Client: The target is a bacterial phospholipase: MNSYKYGIYLPESYNPAADKDWPLILFLHGAGEKGNNLELLKRQGLPKYLSARKDFPFVVAYPQCPRQAHWHPSLLNEWLEEVLTKVKADKTRLYLTGISMGGYGTWHWAAANPEKFAAILPICGGGEVNKAARLVHMPVWAFHGAKDDIVPLSETTDMVTAVRALGGNPKLTVYPDLRHDSWTVTYNNPAIYDWLLQHKRNGNEHT

The starting binder is this nanobody: DVQLQASGGGSVQAGGSLRLSCVASQNIVRSYMLGWYRQVPGSQRERVALIIEDKTEYAGSVEGRFTISRDNAKNSIYLQMNNLKPEDSAVYYCRAKGFRAYWGQGTQVTVSS

Here is the predicted structure of the unmutated complex.
């Protein structure tokens, strides 16, 4: 049973009666947006970026973490099952992204359930290096500000290094003059959405 | 908590060899990322070698000359440094990372021409 409140963005051309399944982005917010008021979710990250767009070519779902909790893969799995009953999503094109606390959530959820996602965009987070082997086949594009004084750059670079050493091919963008807000520049870059769409799950393989 | 103790530094002429050791206070699990870093005054610390599981990587400046290894029975990490050059002179630090990162204290390596 899903326990999260959540928002959904639908493209202007979305039609539940049409024979079309959409690519789906799952967005995990940072610690500042915890709570039980969905309007907080529009203050940062992808939901903020979407507030001025009418025909963004993805369905986007974004849960809210309760104040006393952190992102947990088992609860996120239950939430995703409910989301997939509510939208016409292409299950071979599920993408995961998140910022700060949600960047950690992105690494954690993908490492726990690598079969679910076609690609991931973790931003200014980190993960468990001892789980990096789970991600060697995952398309990853990680992002971090070099001057981030909230989450050290090493949190991202350690994960990228571990995955690469184990045979993966993660991409990394480091912004040399940015601090903690490395997500605003990232989500404003159209290249990341083109990159996501290059990836599709084909059974247990990524393409 | 993991505590790391680095040793084995010293002075050597160019072309010589040194072996650095780093002893951990508890077992270093196979899935930890283990590394050796170095720093000269006024510069950022740079990674020179890493090992995770049975995979290794090296900085281009040391590849073919340095070898990282571990001995799980001794809770130890090693760096064998051969054909040393003056530009290898630095303070060397070992590091272990699972969820948290742990650093050893530095050991000075000085290579004279």

Consultant: Every structure and binding outcome here is a computer prediction, not a measurement.

Client: Numbering each chain sequentially, what does p.Lys97Tyr in the binder's CDR3 do?

Consultant: It is predicted to weaken binding greatly. In the starting design, Lys97 lies against the target's Val129 and Asp158 and forms salt bridges with Glu155 and Asp158, acidic residues on a helix. With tyrosine there, the nanobody has no reliable placement. The likely reason is that a neutral aromatic ring cannot replace a positive charge beside those carboxylates.

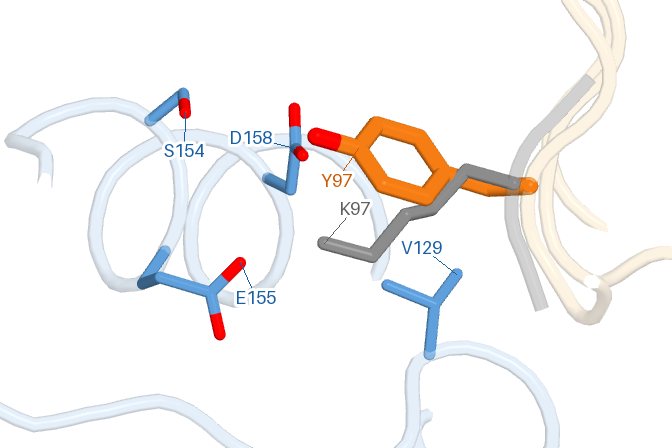
The p.Lys97Tyr variant is laid onto the earlier pose, with the old side chain gray, the new one orange, and target residues Val129, Ser154, Glu155 and Asp158 blue. In every panel, a dashed line is a polar contact in that particular model; the text follows the consensus of the predictions, so the two can differ.

Client: What about a small polar residue there, p.Lys97Ser?

Consultant: This variant comes out far behind the starting design, and its position on the target is uncertain. Serine has neither lysine's charge nor its reach toward the target's Glu155 and Asp158. Since a small replacement also fares poorly, tyrosine's bulk is unlikely to be the whole problem.

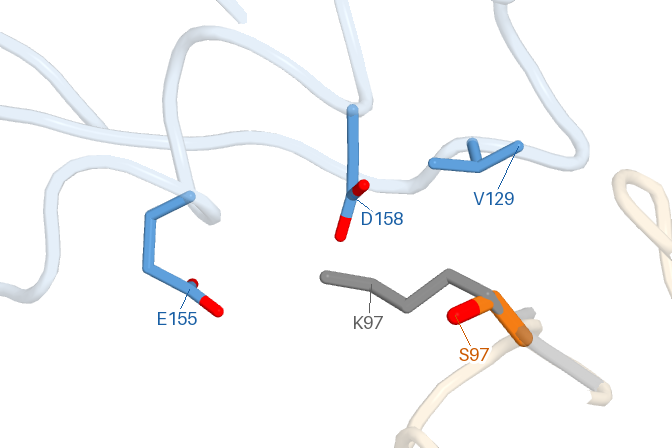
The p.Lys97Ser variant is overlaid on the earlier pose beside target residues Val129, Glu155 and Asp158.

Client: And p.Lys97Asn/p.Gly98His, at adjacent CDR3 positions?

Consultant: The pair is predicted to diminish binding sharply. Asparagine removes the charge at binder position 97, while histidine replaces a glycine whose backbone hydrogen bonds to the backbone of the target's Val129. No dependable complex emerges. Losing the charge could be explanation enough, so histidine's own effect remains unknown.

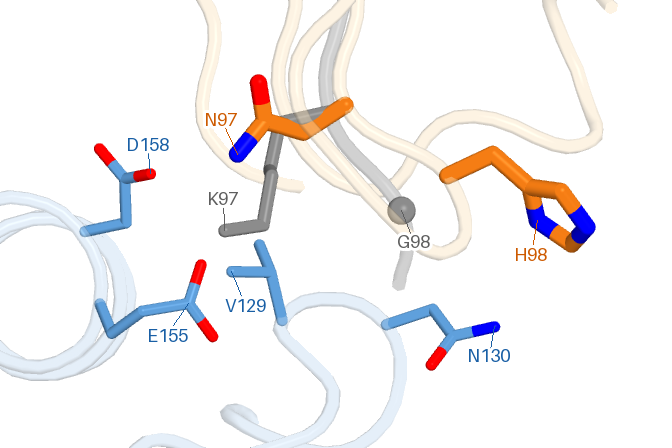
The p.Lys97Asn/p.Gly98His variant is superimposed on the earlier pose with target residues Val129, Asn130, Glu155 and Asp158.

Client: How does p.Ile52Phe/p.Gly98Leu compare?

Consultant: It comes out behind the starting design. In CDR2, Phe52 keeps isoleucine's contacts with the target's Ala162 and Leu166 and also reaches Val129. The binder's Leu98 retains the backbone hydrogen bond to Val129 and settles against the target's Asn130. Elsewhere, binder Phe99 gains contact with target Tyr104, His108 and Gly127, while binder Lys97 loses touch with Val129. The added contacts do not explain the decline, and neither mutation can be singled out.

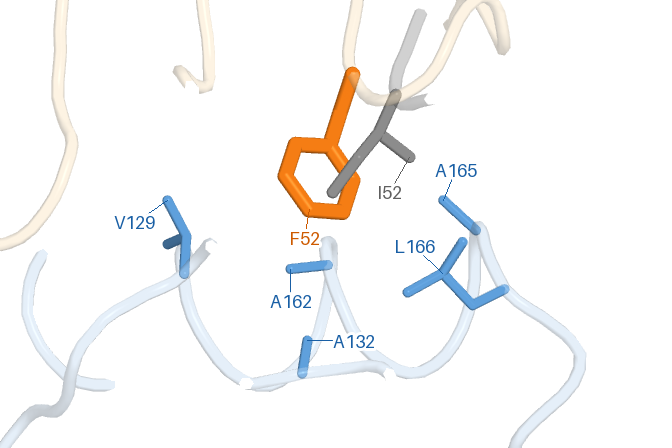
The p.Ile52Phe mutation is shown with target residues Val129, Ala132, Ala162, Ala165 and Leu166.

Client: What happens with p.Lys97Arg?

Consultant: It is predicted to strengthen binding, and this variant becomes the best design so far. Arg97 preserves the salt bridges to the target's Glu155 and Asp158, along with the packing against Val129 and Asp158. It also hydrogen bonds to the backbone of Gly127, in a target loop. Arginine's broad guanidinium group offers hydrogen bond donors in several directions, which plausibly lets it engage the acidic helix and the loop together.

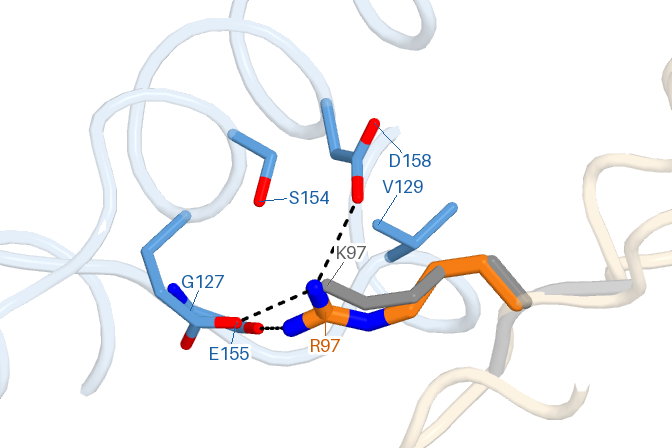
The p.Lys97Arg mutation appears among target residues Gly127, Val129, Ser154, Glu155 and Asp158.

Client: With Arg97 carried forward, what does p.Met33Val/p.Phe99Arg do?

Consultant: It is predicted to weaken binding severely. In the best design so far, Met33 of CDR1 lies across the target's Asp158, Thr161 and Ala162, and Phe99 of CDR3 rests against the target's Glu128. The variant cannot be placed with confidence. Short, branched valine may fail to span the helix surface as methionine does. Arginine could in principle pair with Glu128, but it gives up the aromatic ring. Either mutation, or both, may be responsible.

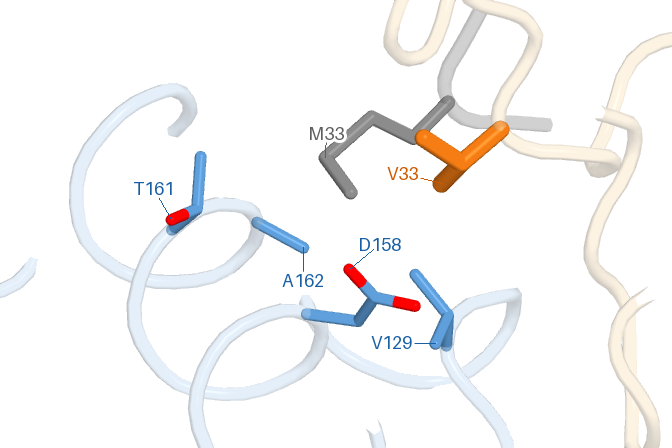
The p.Met33Val mutation is shown beside target residues Val129, Asp158, Thr161 and Ala162.

Client: And p.Ile52Thr/p.Arg97Lys?

Consultant: That comes out far behind the best design so far, with no trustworthy binding arrangement. Returning to lysine gives up the side chain that reaches the target's Gly127, yet the starting design has a defined interface with lysine. This variant differs from that design only by Thr52, which points to the CDR2 mutation. A smaller, more polar residue probably suits the target's nonpolar Ala162 and Leu166 poorly.

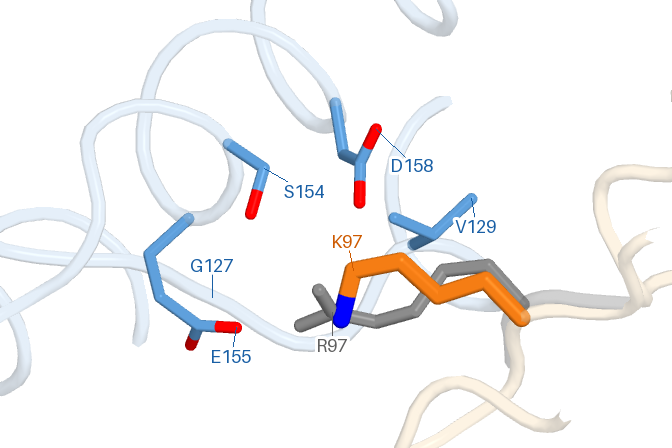
The p.Arg97Lys mutation is overlaid on the earlier pose with target residues Gly127, Val129, Ser154, Glu155 and Asp158.

Client: What about a charge reversal in CDR1, p.Arg30Glu?

Consultant: It is predicted to diminish binding greatly. Neither arginine nor glutamate at this position keeps a consistent contact with the target. Elsewhere, binder Ser31 loses its contact with target Asn130, and binder Met33 gains one with target Val129. These shifts do not readily explain so large a drop. Extra negative charge may be unwelcome when approaching an acidic site, or the loop may rearrange, but both ideas are conjecture.

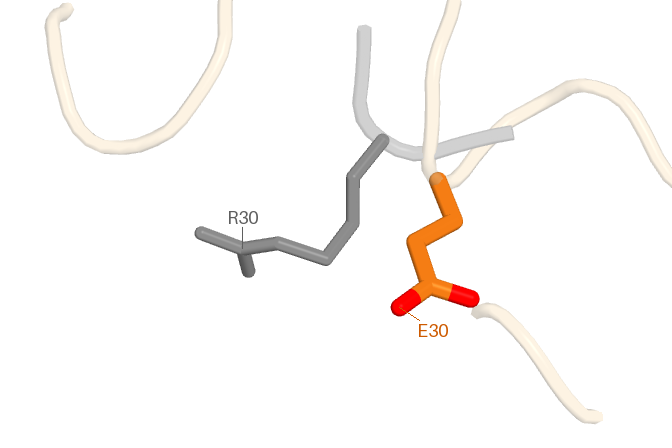
The p.Arg30Glu mutation is shown with the old binder laid onto the new pose and no target residue near enough to draw.

Client: How does p.Glu53Gly/p.Thr56Lys fare in CDR2?

Consultant: Predicted binding is essentially unchanged, and neither mutation is kept. Glycine removes the contact between binder Glu53 and target Leu166, and the binder's Lys55 loses its contact with Leu166 too. Binder position 56 has no lasting contact as either threonine or lysine. The lost contacts seem dispensable, unless the mutations offset each other.

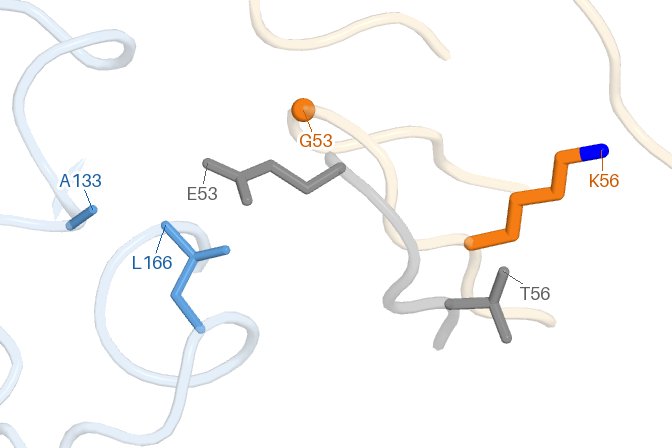
The p.Glu53Gly/p.Thr56Lys mutations are drawn with target residues Ala133 and Leu166.

Client: What is the prediction for p.Ile52Leu/p.Arg97Ser?

Consultant: It falls far behind the best design so far, and the binder's placement becomes unreliable. Leucine keeps a hydrophobic side chain at the position facing the target's Ala162 and Leu166. Serine, however, cannot reproduce arginine's salt bridges and is probably too short to reach the target's Gly127. Its poor showing alone makes it the likelier cause, although leucine is not tested separately.

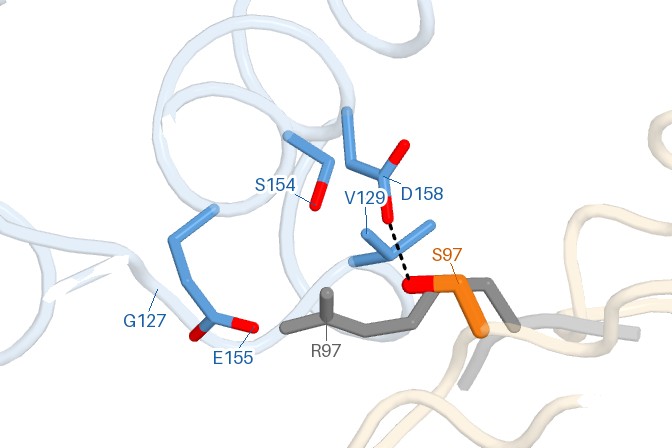
The p.Arg97Ser mutation is shown with target residues Gly127, Val129, Ser154, Glu155 and Asp158.

Client: And p.Leu50Asp/p.Phe99Tyr?

Consultant: Together they are predicted to weaken binding drastically, leaving no convincing complex. Leu50 in CDR2 only grazes the target's Thr161 and Ala165, but aspartate there could put a poorly solvated charge near the interface or disturb the nanobody's own packing. Tyrosine adds a hydroxyl to the ring that meets the target's Glu128. Their effects cannot be separated.

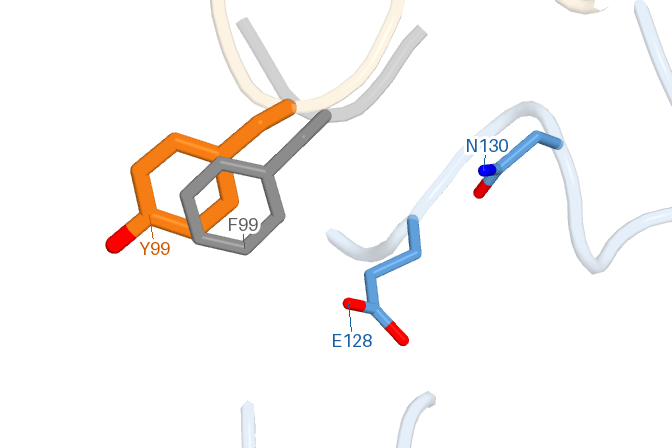
The p.Phe99Tyr mutation appears beside target residues Glu128 and Asn130.

Client: What does p.Ser31Tyr do in CDR1?

Consultant: It is predicted to diminish binding steeply. The binder's small Ser31 sits against the target's Asn130, and with tyrosine the binding arrangement is no longer well defined. A large, rigid ring may be hard to accommodate there, though the uncertain structure cannot establish a clash.

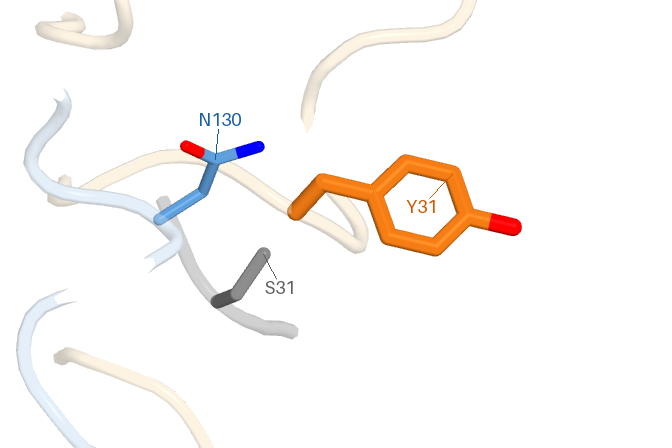
The p.Ser31Tyr mutation is shown next to target residue Asn130.

Client: How about p.Arg97Gln?

Consultant: This variant comes out far behind, with no credible placement on the target. Glutamine is fairly long and can donate hydrogen bonds, but it cannot form arginine's salt bridges with the target's Glu155 and Asp158. This suggests that length and polarity are insufficient without a positive charge.

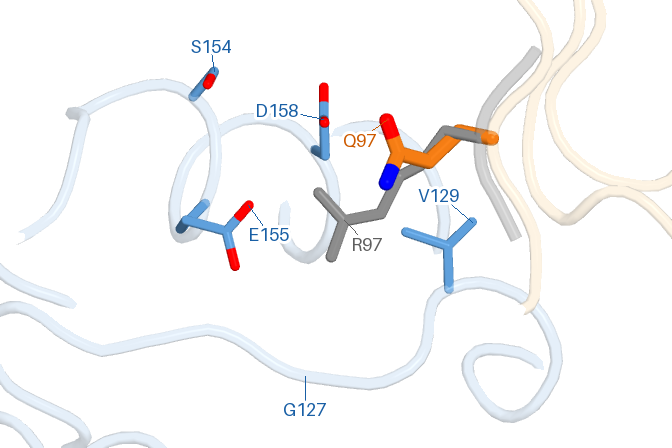
The p.Arg97Gln variant is laid onto the earlier pose among target residues Gly127, Val129, Ser154, Glu155 and Asp158.

Client: What follows from p.Glu53Leu/p.Arg97Tyr?

Consultant: Binding is predicted to weaken greatly, and the complex is again poorly defined. Leucine would seem a reasonable partner for the target's Leu166, which binder Glu53 touches. Tyrosine, though, removes the charge facing the target's acidic residues and already fares badly alone. That probably masks whatever leucine contributes.

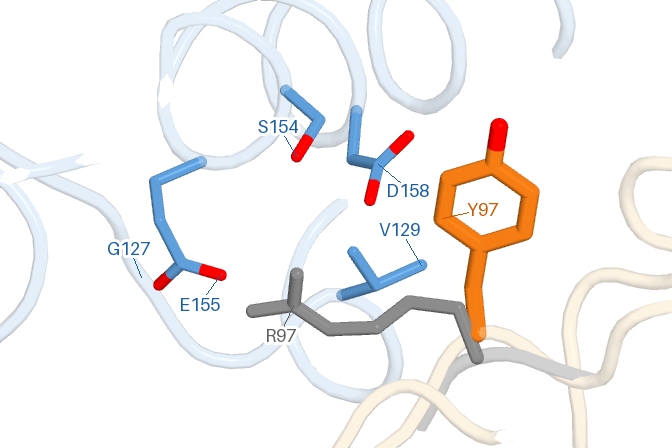
The p.Arg97Tyr mutation is superimposed on the earlier pose with target residues Gly127, Val129, Ser154, Glu155 and Asp158.

Client: What does p.Gly98Leu do to the best design so far?

Consultant: It is predicted to diminish binding sharply. The binder's Gly98 makes a backbone hydrogen bond with the target's Val129, whereas the variant has no dependable interface to inspect. Leucine adds bulk and restricts the backbone, which may strain CDR3 in this setting. The earlier variant with Phe52 and Lys97 does accommodate Leu98, so the effect seems to depend on the surrounding residues.

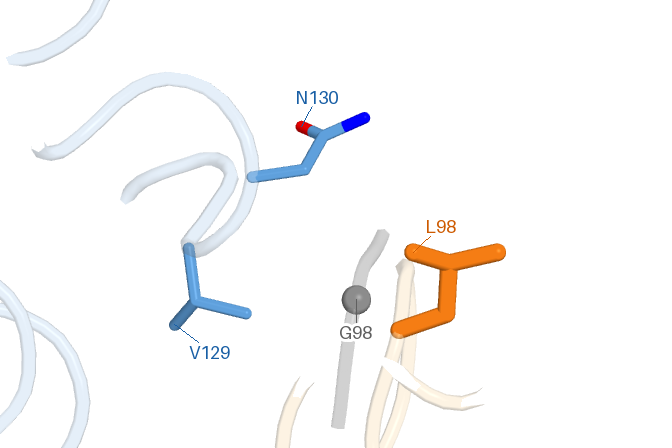
The p.Gly98Leu mutation is drawn with target residues Val129 and Asn130.

Client: And p.Tyr32Gly/p.Gly98Leu?

Consultant: This pair comes out ahead in the prediction and becomes the best design so far. Leu98 now rests against the target's Asn130, while binder Ser31 loses its close contact with that residue. The backbone hydrogen bond from binder position 98 to target Val129 is gone. Position 32 in CDR1 makes no persistent target contact before or after, yet it is the only difference from the preceding variant. Removing the tyrosine ring may make room for leucine or let the loops adjust. Whether Gly32 would help without Leu98 is unknown.

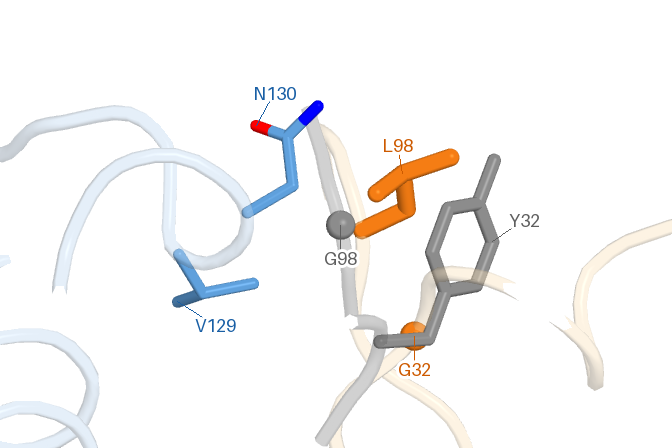
The p.Tyr32Gly/p.Gly98Leu mutations are shown with target residues Val129 and Asn130.

Client: With Gly32, Arg97 and Leu98 in place, what does p.Ser31Lys/p.Glu53Gln do?

Consultant: It is predicted to boost binding, and both mutations are kept. Lys31 only brushes the target's Asn130, as serine does in this background, and Gln53 lies against the target's Leu166 just as glutamate does. The contacts therefore do not explain the gain. Both mutations shift the binder's charge in the positive direction, which may suit an acidic site, but neither can be credited alone.

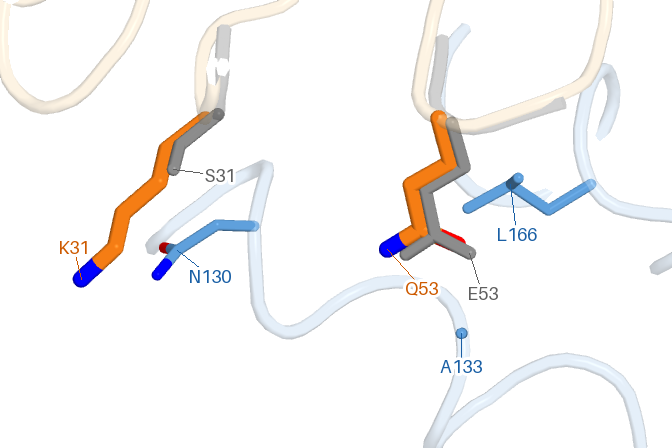
The p.Ser31Lys/p.Glu53Gln mutations appear with target residues Asn130, Ala133 and Leu166.

Client: Which design is best overall?

Consultant: The one carrying p.Ser31Lys/p.Tyr32Gly/p.Glu53Gln/p.Lys97Arg/p.Gly98Leu. It comes out far ahead of the starting design in predicted binding, with a confidently modelled interface. Its sequence is: DVQLQASGGGSVQAGGSLRLSCVASQNIVRKGMLGWYRQVPGSQRERVALIIQDKTEYAGSVEGRFTISRDNAKNSIYLQMNNLKPEDSAVYYCRARLFRAYWGQGTQVTVSS

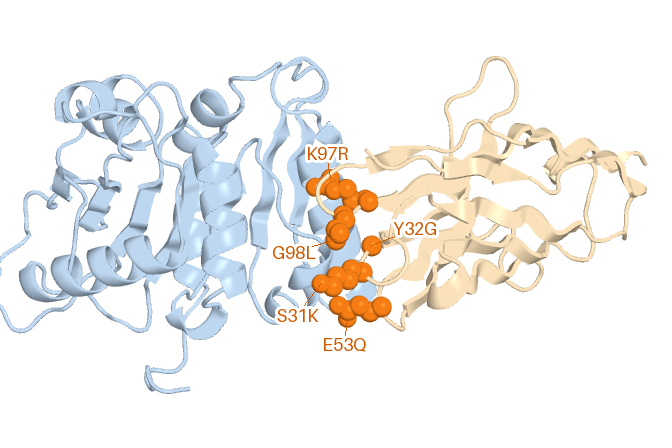
The whole final complex is shown with the target pale blue, the binder pale orange, and the side chains that differ from the start as orange spheres.

Client: So what does this target want from a binder?

Consultant: Most clearly, the predictions favor a long, positively charged side chain at binder position 97, facing the target's Glu155 and Asp158. Arginine does best and also reaches the backbone of the target's Gly127. Binder Arg95 adds a salt bridge to Asp158. Binder Glu57 pairs with the target's Arg164, although the framework's Arg47 puts a like charge near that residue.

The predictions also favor keeping nonpolar packing along the target helix, with binder Met33 against Asp158, Thr161 and Ala162, and binder Ile52 against Ala162 and Leu166. The binder's Gln53 and Lys55 also meet Leu166, though those contacts appear less critical. Toward the target loop, binder Phe99 covers Glu128, and binder Leu98 against the nearby Asn130 is favored when accompanied by Gly32. Flexible Lys31 is favored together with Gln53.

They argue against a neutral residue at binder position 97, glutamate at 30, tyrosine at 31, threonine at 52, and Leu98 while Tyr32 remains. Replacing binder Met33, Leu50 or Phe99 also calls for caution, though that evidence comes only from paired mutations.